Designing a minibinder for a Legionella NifU domain protein

The target is the NIF system FeS cluster assembly NifU N-terminal domain-containing protein from Legionella: MIYNELVERCFFKPCHAGILDCSEPYTVHARAGYPGRSGHFDLYLQSDSGLIKKARFKAFGNPYLIAGLELLCEQVENSSLDGHPHFEHRELARRLDLPKNQQQLVFLIETGYLSAINHMKEKLGV

The starting minibinder is: MDEEFRKAKEEIERLVEEAEEEDEDDRRVVANMAEVLLNILELVEEGDYEEALEFLEDSLELREKYAKDHKLKSRLFKIGRKILKLIEEIIKKR

None of these binders has been made or tested, and every structure and binding effect described here is a computed prediction.

1. Does the binder candidate M33Y+E42D+L43F+L62A strengthen or weaken the complex with the target? It is predicted to weaken it greatly, leaving no reliable pose. In the starting design, our reference, M33 rests on target F12, L43 on target F60, and E42 forms a salt bridge with target K58. L62, in the binder's third helix, nestles among target Y3, E8, F11, F12 and P63. Alanine would leave much of that space empty, but any of the substitutions could contribute.

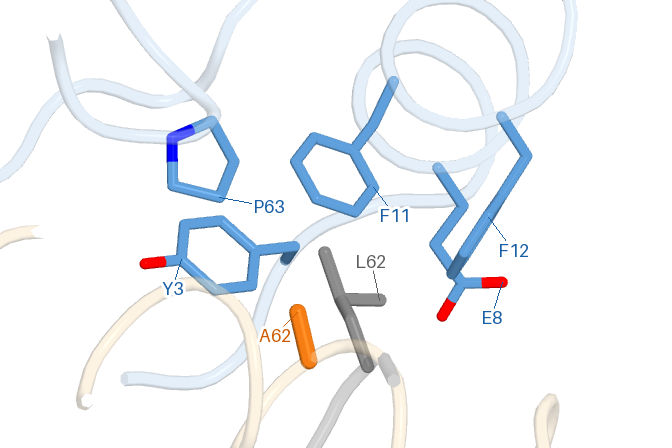
L62A is overlaid on the earlier pose beside target Y3, E8, F11, F12 and P63, with the old side chain gray, the new one orange and target residues blue. Dashes in these pictures mark polar contacts in a single prediction; the text follows the consensus of the predictions, so the two can differ.

2. What is the net effect on binding when the reference becomes D25Y+R28I+V29W+N39L? A large predicted loss, with no trustworthy placement. All four sit in the binder's second helix, where D25 grazes target K13 and V29 lies against target F12 and K13. R28 hydrogen-bonds to the target backbone at K13 and P14, and N39 does so at A59. Isoleucine and leucine side chains cannot make such bonds, which may be part of the cost.

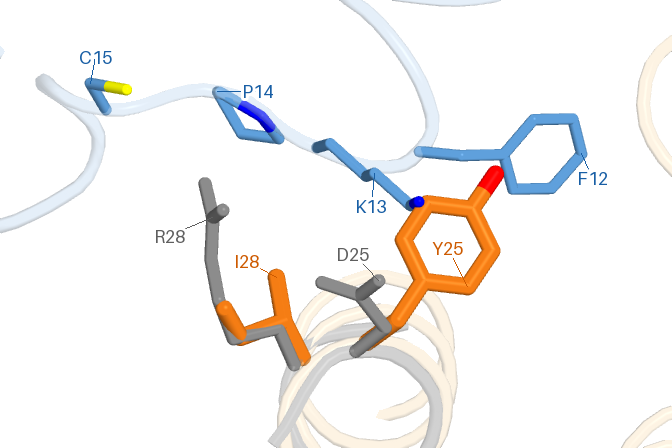
R28I and D25Y are overlaid on the earlier pose near target F12, K13, P14 and C15.

3. In your view, does N39H+L43K+D48R+L62N make the binder stick better? No, predicted binding is far worse, and the model finds no convincing complex. The candidate puts polar groups where binder L43 covers target F60 and L62 meets target F11 and F12, probably a poor match for those rings. It also alters N39 beside the target's strand, and loop residue D48, which only brushes target P35.

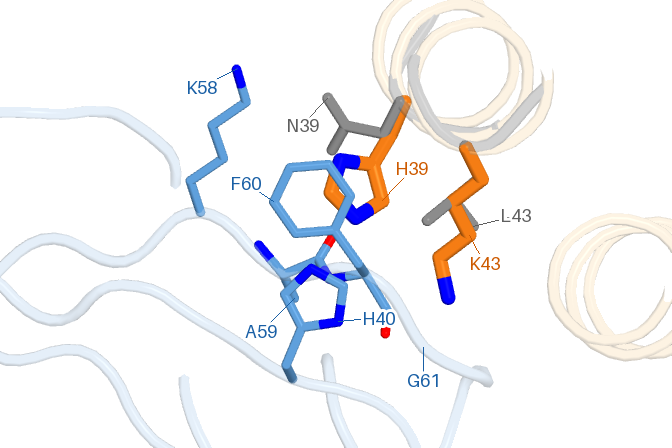
N39H and L43K are overlaid on the earlier pose near target H40, K58, A59, F60 and G61.

4. What would you expect E42V+E51L+F55H+Y66F to do to binding, if anything? It is expected to weaken it sharply, and no dependable pose emerges. In the reference, F55 lies across target G39, F60 and G61, and histidine offers a smaller, more polar ring. Valine cannot keep the E42 salt bridge, nor leucine the side-chain hydrogen bonding of E51, which bonds to the target's G36 backbone. Y66F, against target F12, removes only a hydroxyl.

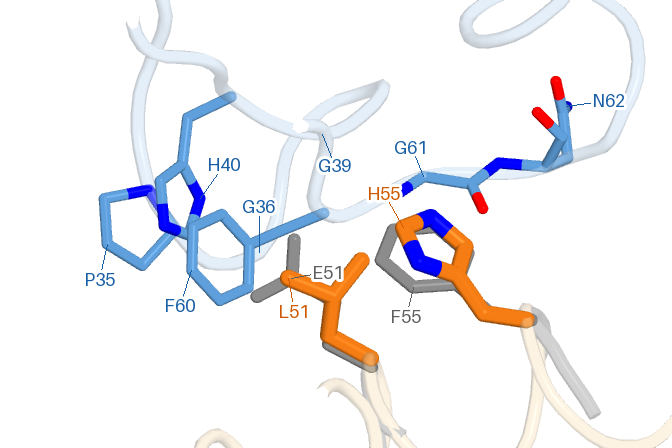
F55H and E51L are overlaid on the earlier pose near target P35, G36, G39, F60 and G61.

5. Should D48Y+I90E go into an affinity-maturation round? Yes, it is predicted to boost binding, and it becomes the reference. Where binder D48 hardly reached target P35, tyrosine now sits against it, and aromatic rings pair well with proline. Position 90, in the fourth helix, makes no lasting target contact before or after. The new ring is therefore the likelier cause, though it is not tried alone.

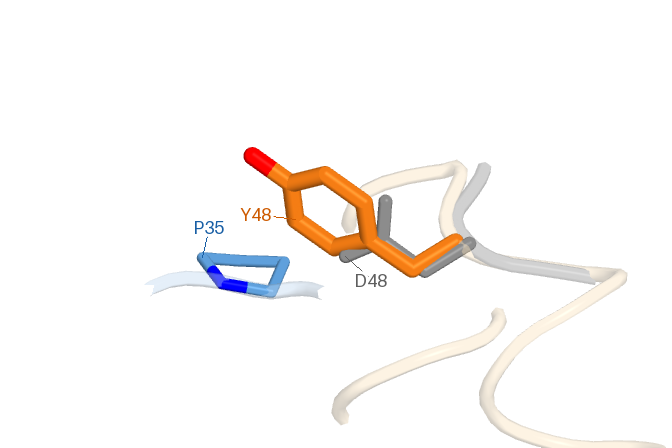
D48Y is shown beside target P35.

6. Is D25E+V36T+E42Y+L62K worth synthesizing if you want a design predicted to bind more tightly? No, it is expected to bind far worse, and its position on the target is uncertain. D25E lengthens a residue that in this reference forms a salt bridge with target K13, while E42Y removes the charge facing target K58. Threonine brings a hydroxyl to where V36 touches target F11, and lysine brings a charge to the largely hydrophobic site of L62. Burying either could be costly.

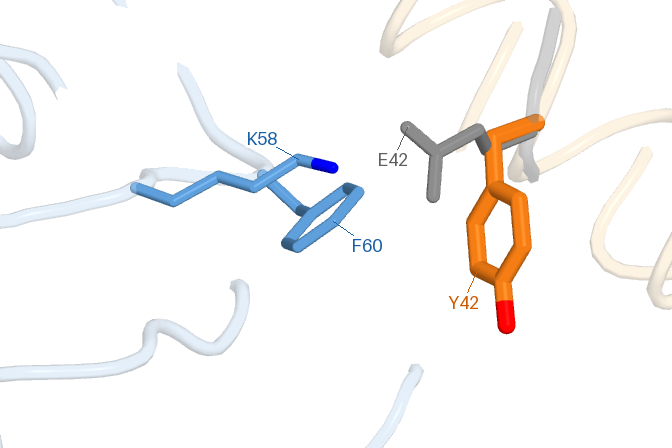
E42Y is overlaid on the earlier pose beside target K58 and F60.

7. Does N39I+S59V strengthen or weaken the complex? The prediction is a severe weakening, without a credible pose. Binder N39 fits against target K58 and F60 while hydrogen-bonding to the A59 backbone. Isoleucine would leave that backbone group without its partner, and leucine and histidine here also appeared in candidates that could not be placed. Valine adds bulk where S59 meets target F11 and P63, so it may share responsibility.

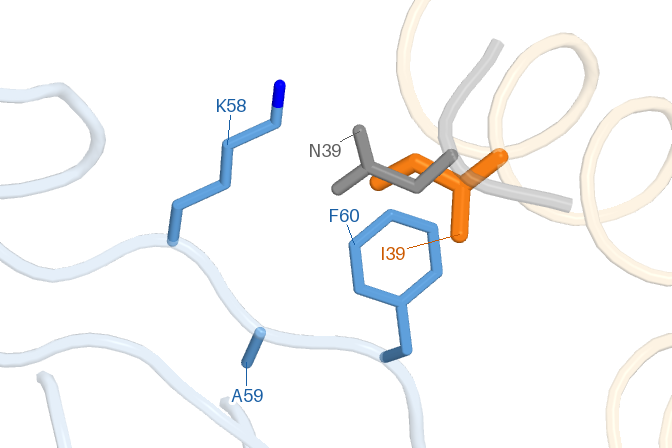
N39I is shown beside target K58, A59 and F60.

8. What is the net effect of M33A+E51T+F55N+E61I? A large loss in predicted binding. N55 touches only target G61, giving up the G39 and F60 contacts of phenylalanine. T51 hydrogen-bonds to the target's P35 backbone but leaves G36, A33 loses target F12, and position 61 still only grazes target M1. Binder D58 also loses its backbone bond to target Y3, and S59 its contact with P63. Removing the ring at 55 is a plausible main cost.

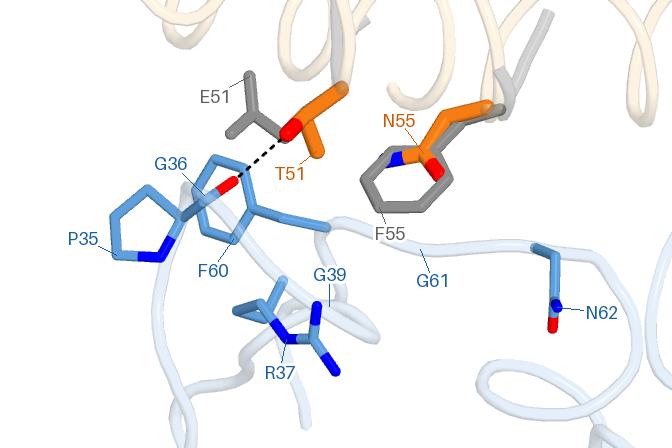
F55N and E51T are shown near target P35, G36, G39, F60 and G61.

9. Would you say V29I+R63I+Y66K+K73V makes the binder stick better? Yes, predicted binding improves, and all four substitutions pass into the reference. The partners stay the same: I29 meets target K13, I63 meets F11 and K66 meets F12, while position 73 has no stable contact. Isoleucine may suit the F11 ring better than arginine did. Yet the binder loses the D58 backbone bond to target Y3 and the S59 contact with P63, so the contacts do not explain the gain.

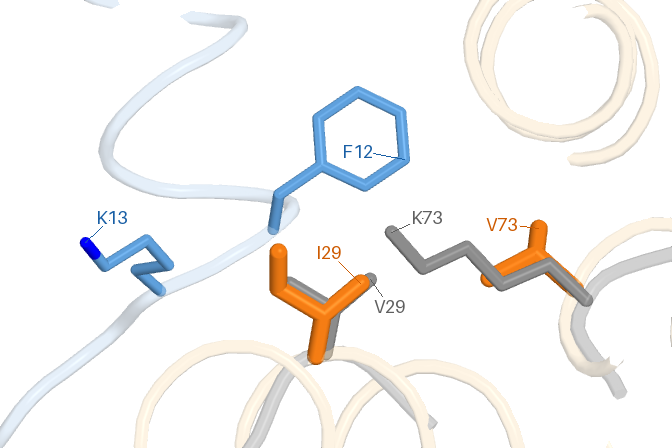
V29I and K73V are shown with target F12 and K13.

10. What would you expect D25A+L62F to do to binding? It is predicted to weaken it. Binder F62 keeps all of leucine's neighbors and adds target V7, but A25 gives up the salt bridge with target K13. Either the lost charge pair or a strained fit of the larger ring could outweigh the extra contact.

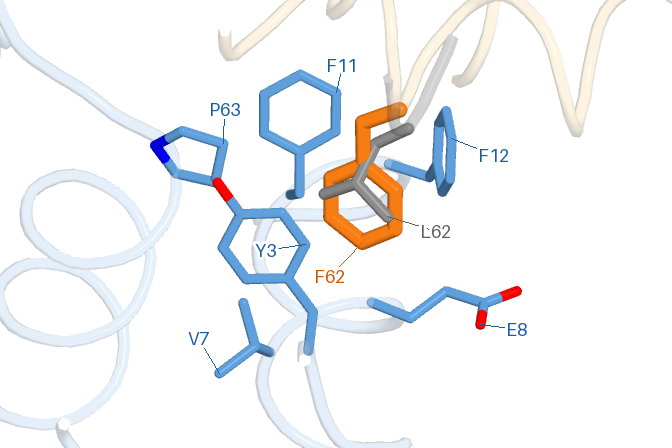
L62F is shown among target Y3, V7, E8, F11, F12 and P63.

11. Should E35D+D58N go into affinity maturation? It is optional, since predicted binding is about the same, and the reference stays. Binder E35 scarcely touches target K58, and the shorter aspartate makes no steady contact. N58 leans on target N62 just as aspartate did, suggesting that this contact needs no charge.

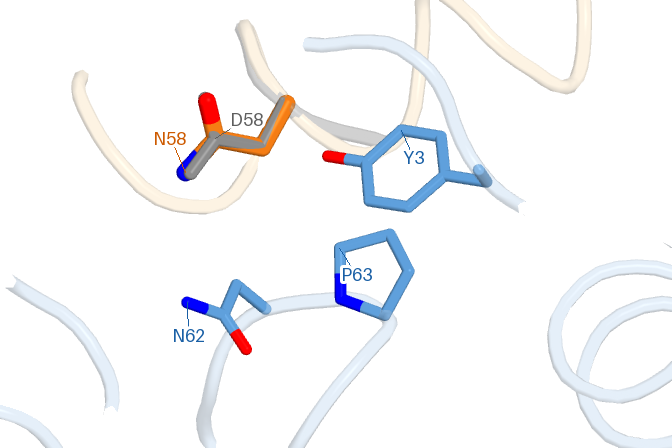
D58N is shown near target Y3, N62 and P63.

12. Is R28W+V36Y+S59V+K66I worth synthesizing if the goal is higher predicted affinity? No, it is predicted to bind worse, despite several new contacts. W28 keeps the hydrogen bond to the target's P14 backbone and spreads over K13 through C15. Y36 adds target I66 and a bond to the G61 backbone, V59 adds P63, and binder I66 stays on F12. However, binder D58 leaves target N62 and I63 leaves F11, so the added bulk may push the third helix away.

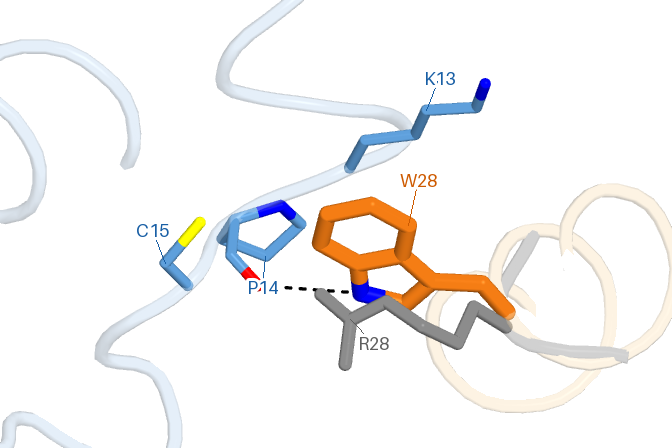
R28W is shown beside target K13, P14 and C15.

13. Does D25Q+R28L+E51R+S59E strengthen or weaken the complex? It weakens it greatly in the prediction, and the binder shifts. Q25 touches target K13 without a salt bridge, L28 trades the P14 backbone bond for packing on P14 and A17, R51 barely reaches G36, and E59 moves from F11 to P63. Binder N32 switches its backbone partner from target F12 to F11, and N39 loses its bond to A59. These polar links may be what holds the second helix in register.

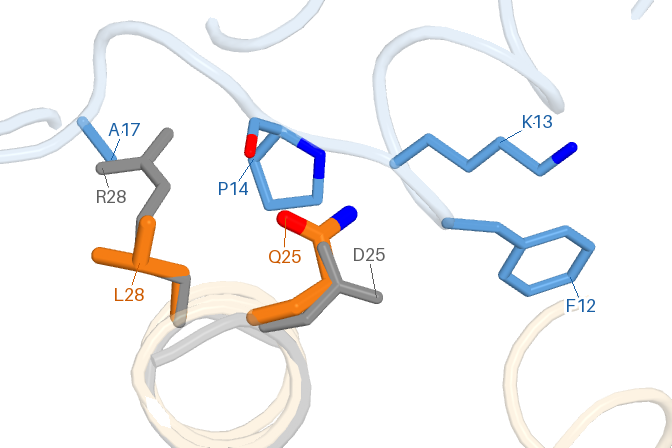
R28L and D25Q are shown near target F12, K13, P14 and A17, with the old binder overlaid on the new pose.

14. What is the net effect of R28Q+E35R+Y48D+L62F? A predicted net loss. Q28 drops the bond to the target's P14 backbone, and restoring aspartate at 48 all but removes the P35 contact. R35 reaches target A17, F62 again reaches V7, and binder E51 bonds to the G36 backbone, apparently without compensating. The result fits a useful role for Y48, although L62F also appeared in an earlier losing candidate.

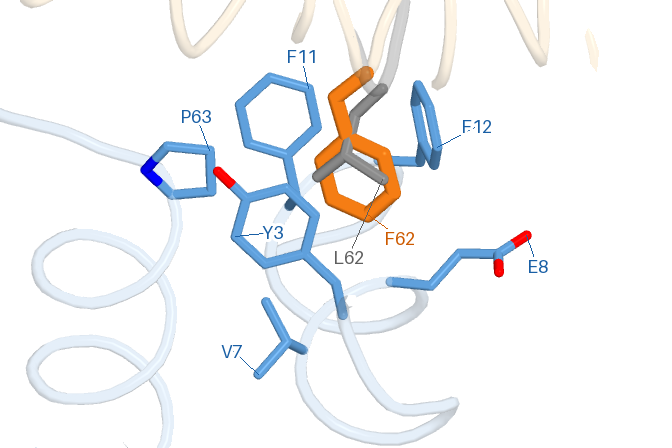
L62F is shown surrounded by target Y3, V7, E8, F11, F12 and P63.

15. Do you think E42Q+D58N makes the binder stick better? No, predicted binding stays roughly where it was, and neither substitution is kept. Q42 replaces the salt bridge to target K58 with a hydrogen bond and still lies on F60, while N58 remains against target N62. A polar side chain of glutamate's length seems sufficient at 42.

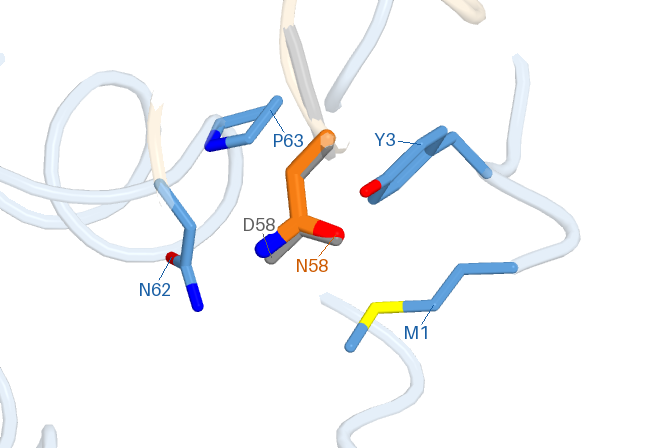
D58N is shown near target M1, Y3, N62 and P63.

16. What would you expect E20K+M33A to do to binding? Nothing much is predicted to change, so the reference stays. Position 20, in the first helix, has no steady target contact either way. A33 loses target F11 but keeps F12, while binder I29 and N32 close in on F12 and V36 reaches target I66. Neighbors seem able to cover for methionine, which points toward the other substitutions as the cause of the loss in candidate 8.

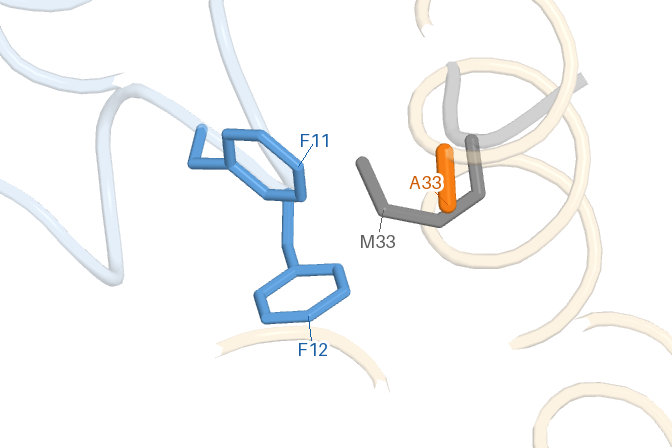
M33A is shown beside target F11 and F12.

17. Should R28W+M33V+D58Y+L62V go into affinity maturation? It is optional: predicted binding is essentially unchanged, and the reference stands. W28 again covers target K13 through C15 and bonds to P14. Y58 adds target M1, a hydrogen bond to Q102 and a backbone bond to Y3. Meanwhile V33 loses target F11, V62 loses P63, and binder N32 loses its bond to the F12 backbone. Gains and losses may cancel, with valine tolerable at 62 in this company.

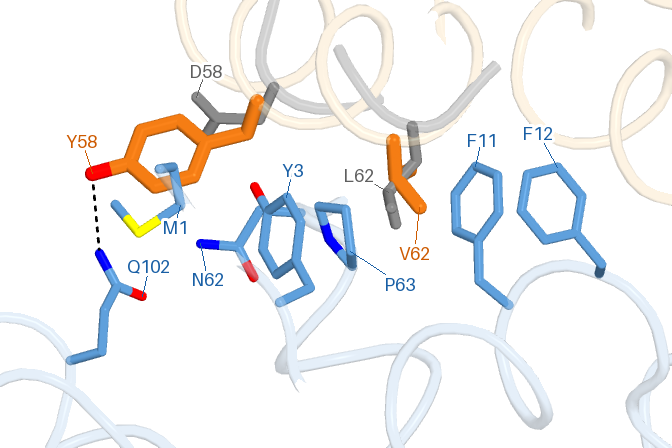
L62V and D58Y are shown near target M1, Y3, F11, F12, N62, P63 and Q102.

18. Is D25E+E51M+L62W+K66F worth synthesizing, judged by its predicted binding? No, it is expected to bind far worse. E25 preserves the salt bridge with target K13, and F66 stays on F12. But M51 leaves target P35 and G36, W62 loses E8, and binder S59 comes off F11. Tryptophan may be too large for this site, and the lost contacts at 51 may add to the cost.

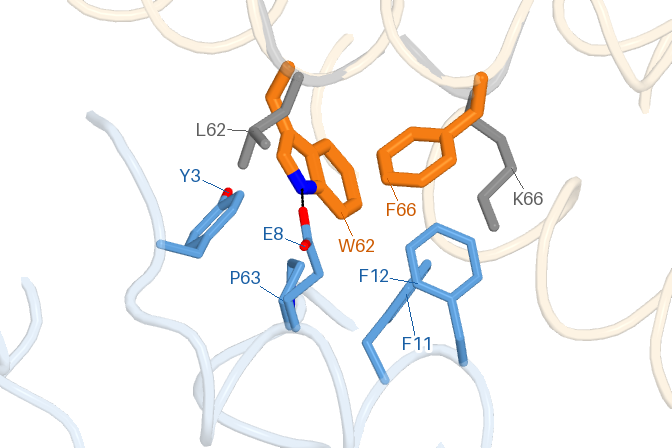
L62W and K66F are shown near target Y3, E8, F11, F12 and P63, with the old binder overlaid on the new pose.

The best design overall is candidate 9, which carries V29I+D48Y+R63I+Y66K+K73V+I90E and has a confidently modelled interface, with better predicted binding than the start: MDEEFRKAKEEIERLVEEAEEEDEDDRRIVANMAEVLLNILELVEEGYYEEALEFLEDSLELIEKKAKDHKLVSRLFKIGRKILKLIEEEIKKR

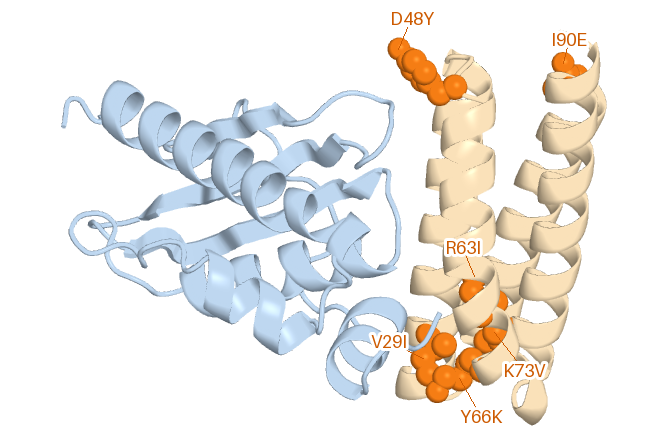
The final complex is shown with the target pale blue, the binder pale orange and the side chains that differ from the start as orange spheres.

The predictions favor a binder that covers two aromatic patches on the target, though substitutions always came in groups and individual roles are inferred. Around target F11 and F12, they favor a medium-sized aliphatic residue at binder 62, preferably leucine, supported by V36 and I63. Around target F60 and its neighboring glycines, they favor F55 and L43. Beside target P35, they favor tyrosine at 48 and glutamate at 51, where every replacement accompanied a large predicted loss.

Along the binder's second helix, the favored side chains are mostly polar: N39 and N32 for the target backbone, a donor such as R28 for the P14 backbone, D25 opposite K13, and glutamate or glutamine at 42 opposite K58. Binder K65 pairs with target E8, while positions 33 and 58 look forgiving. The predictions argue against aromatic, polar or very small residues at 62, against replacing N39 or F55, and against adding bulk merely to touch more of the target.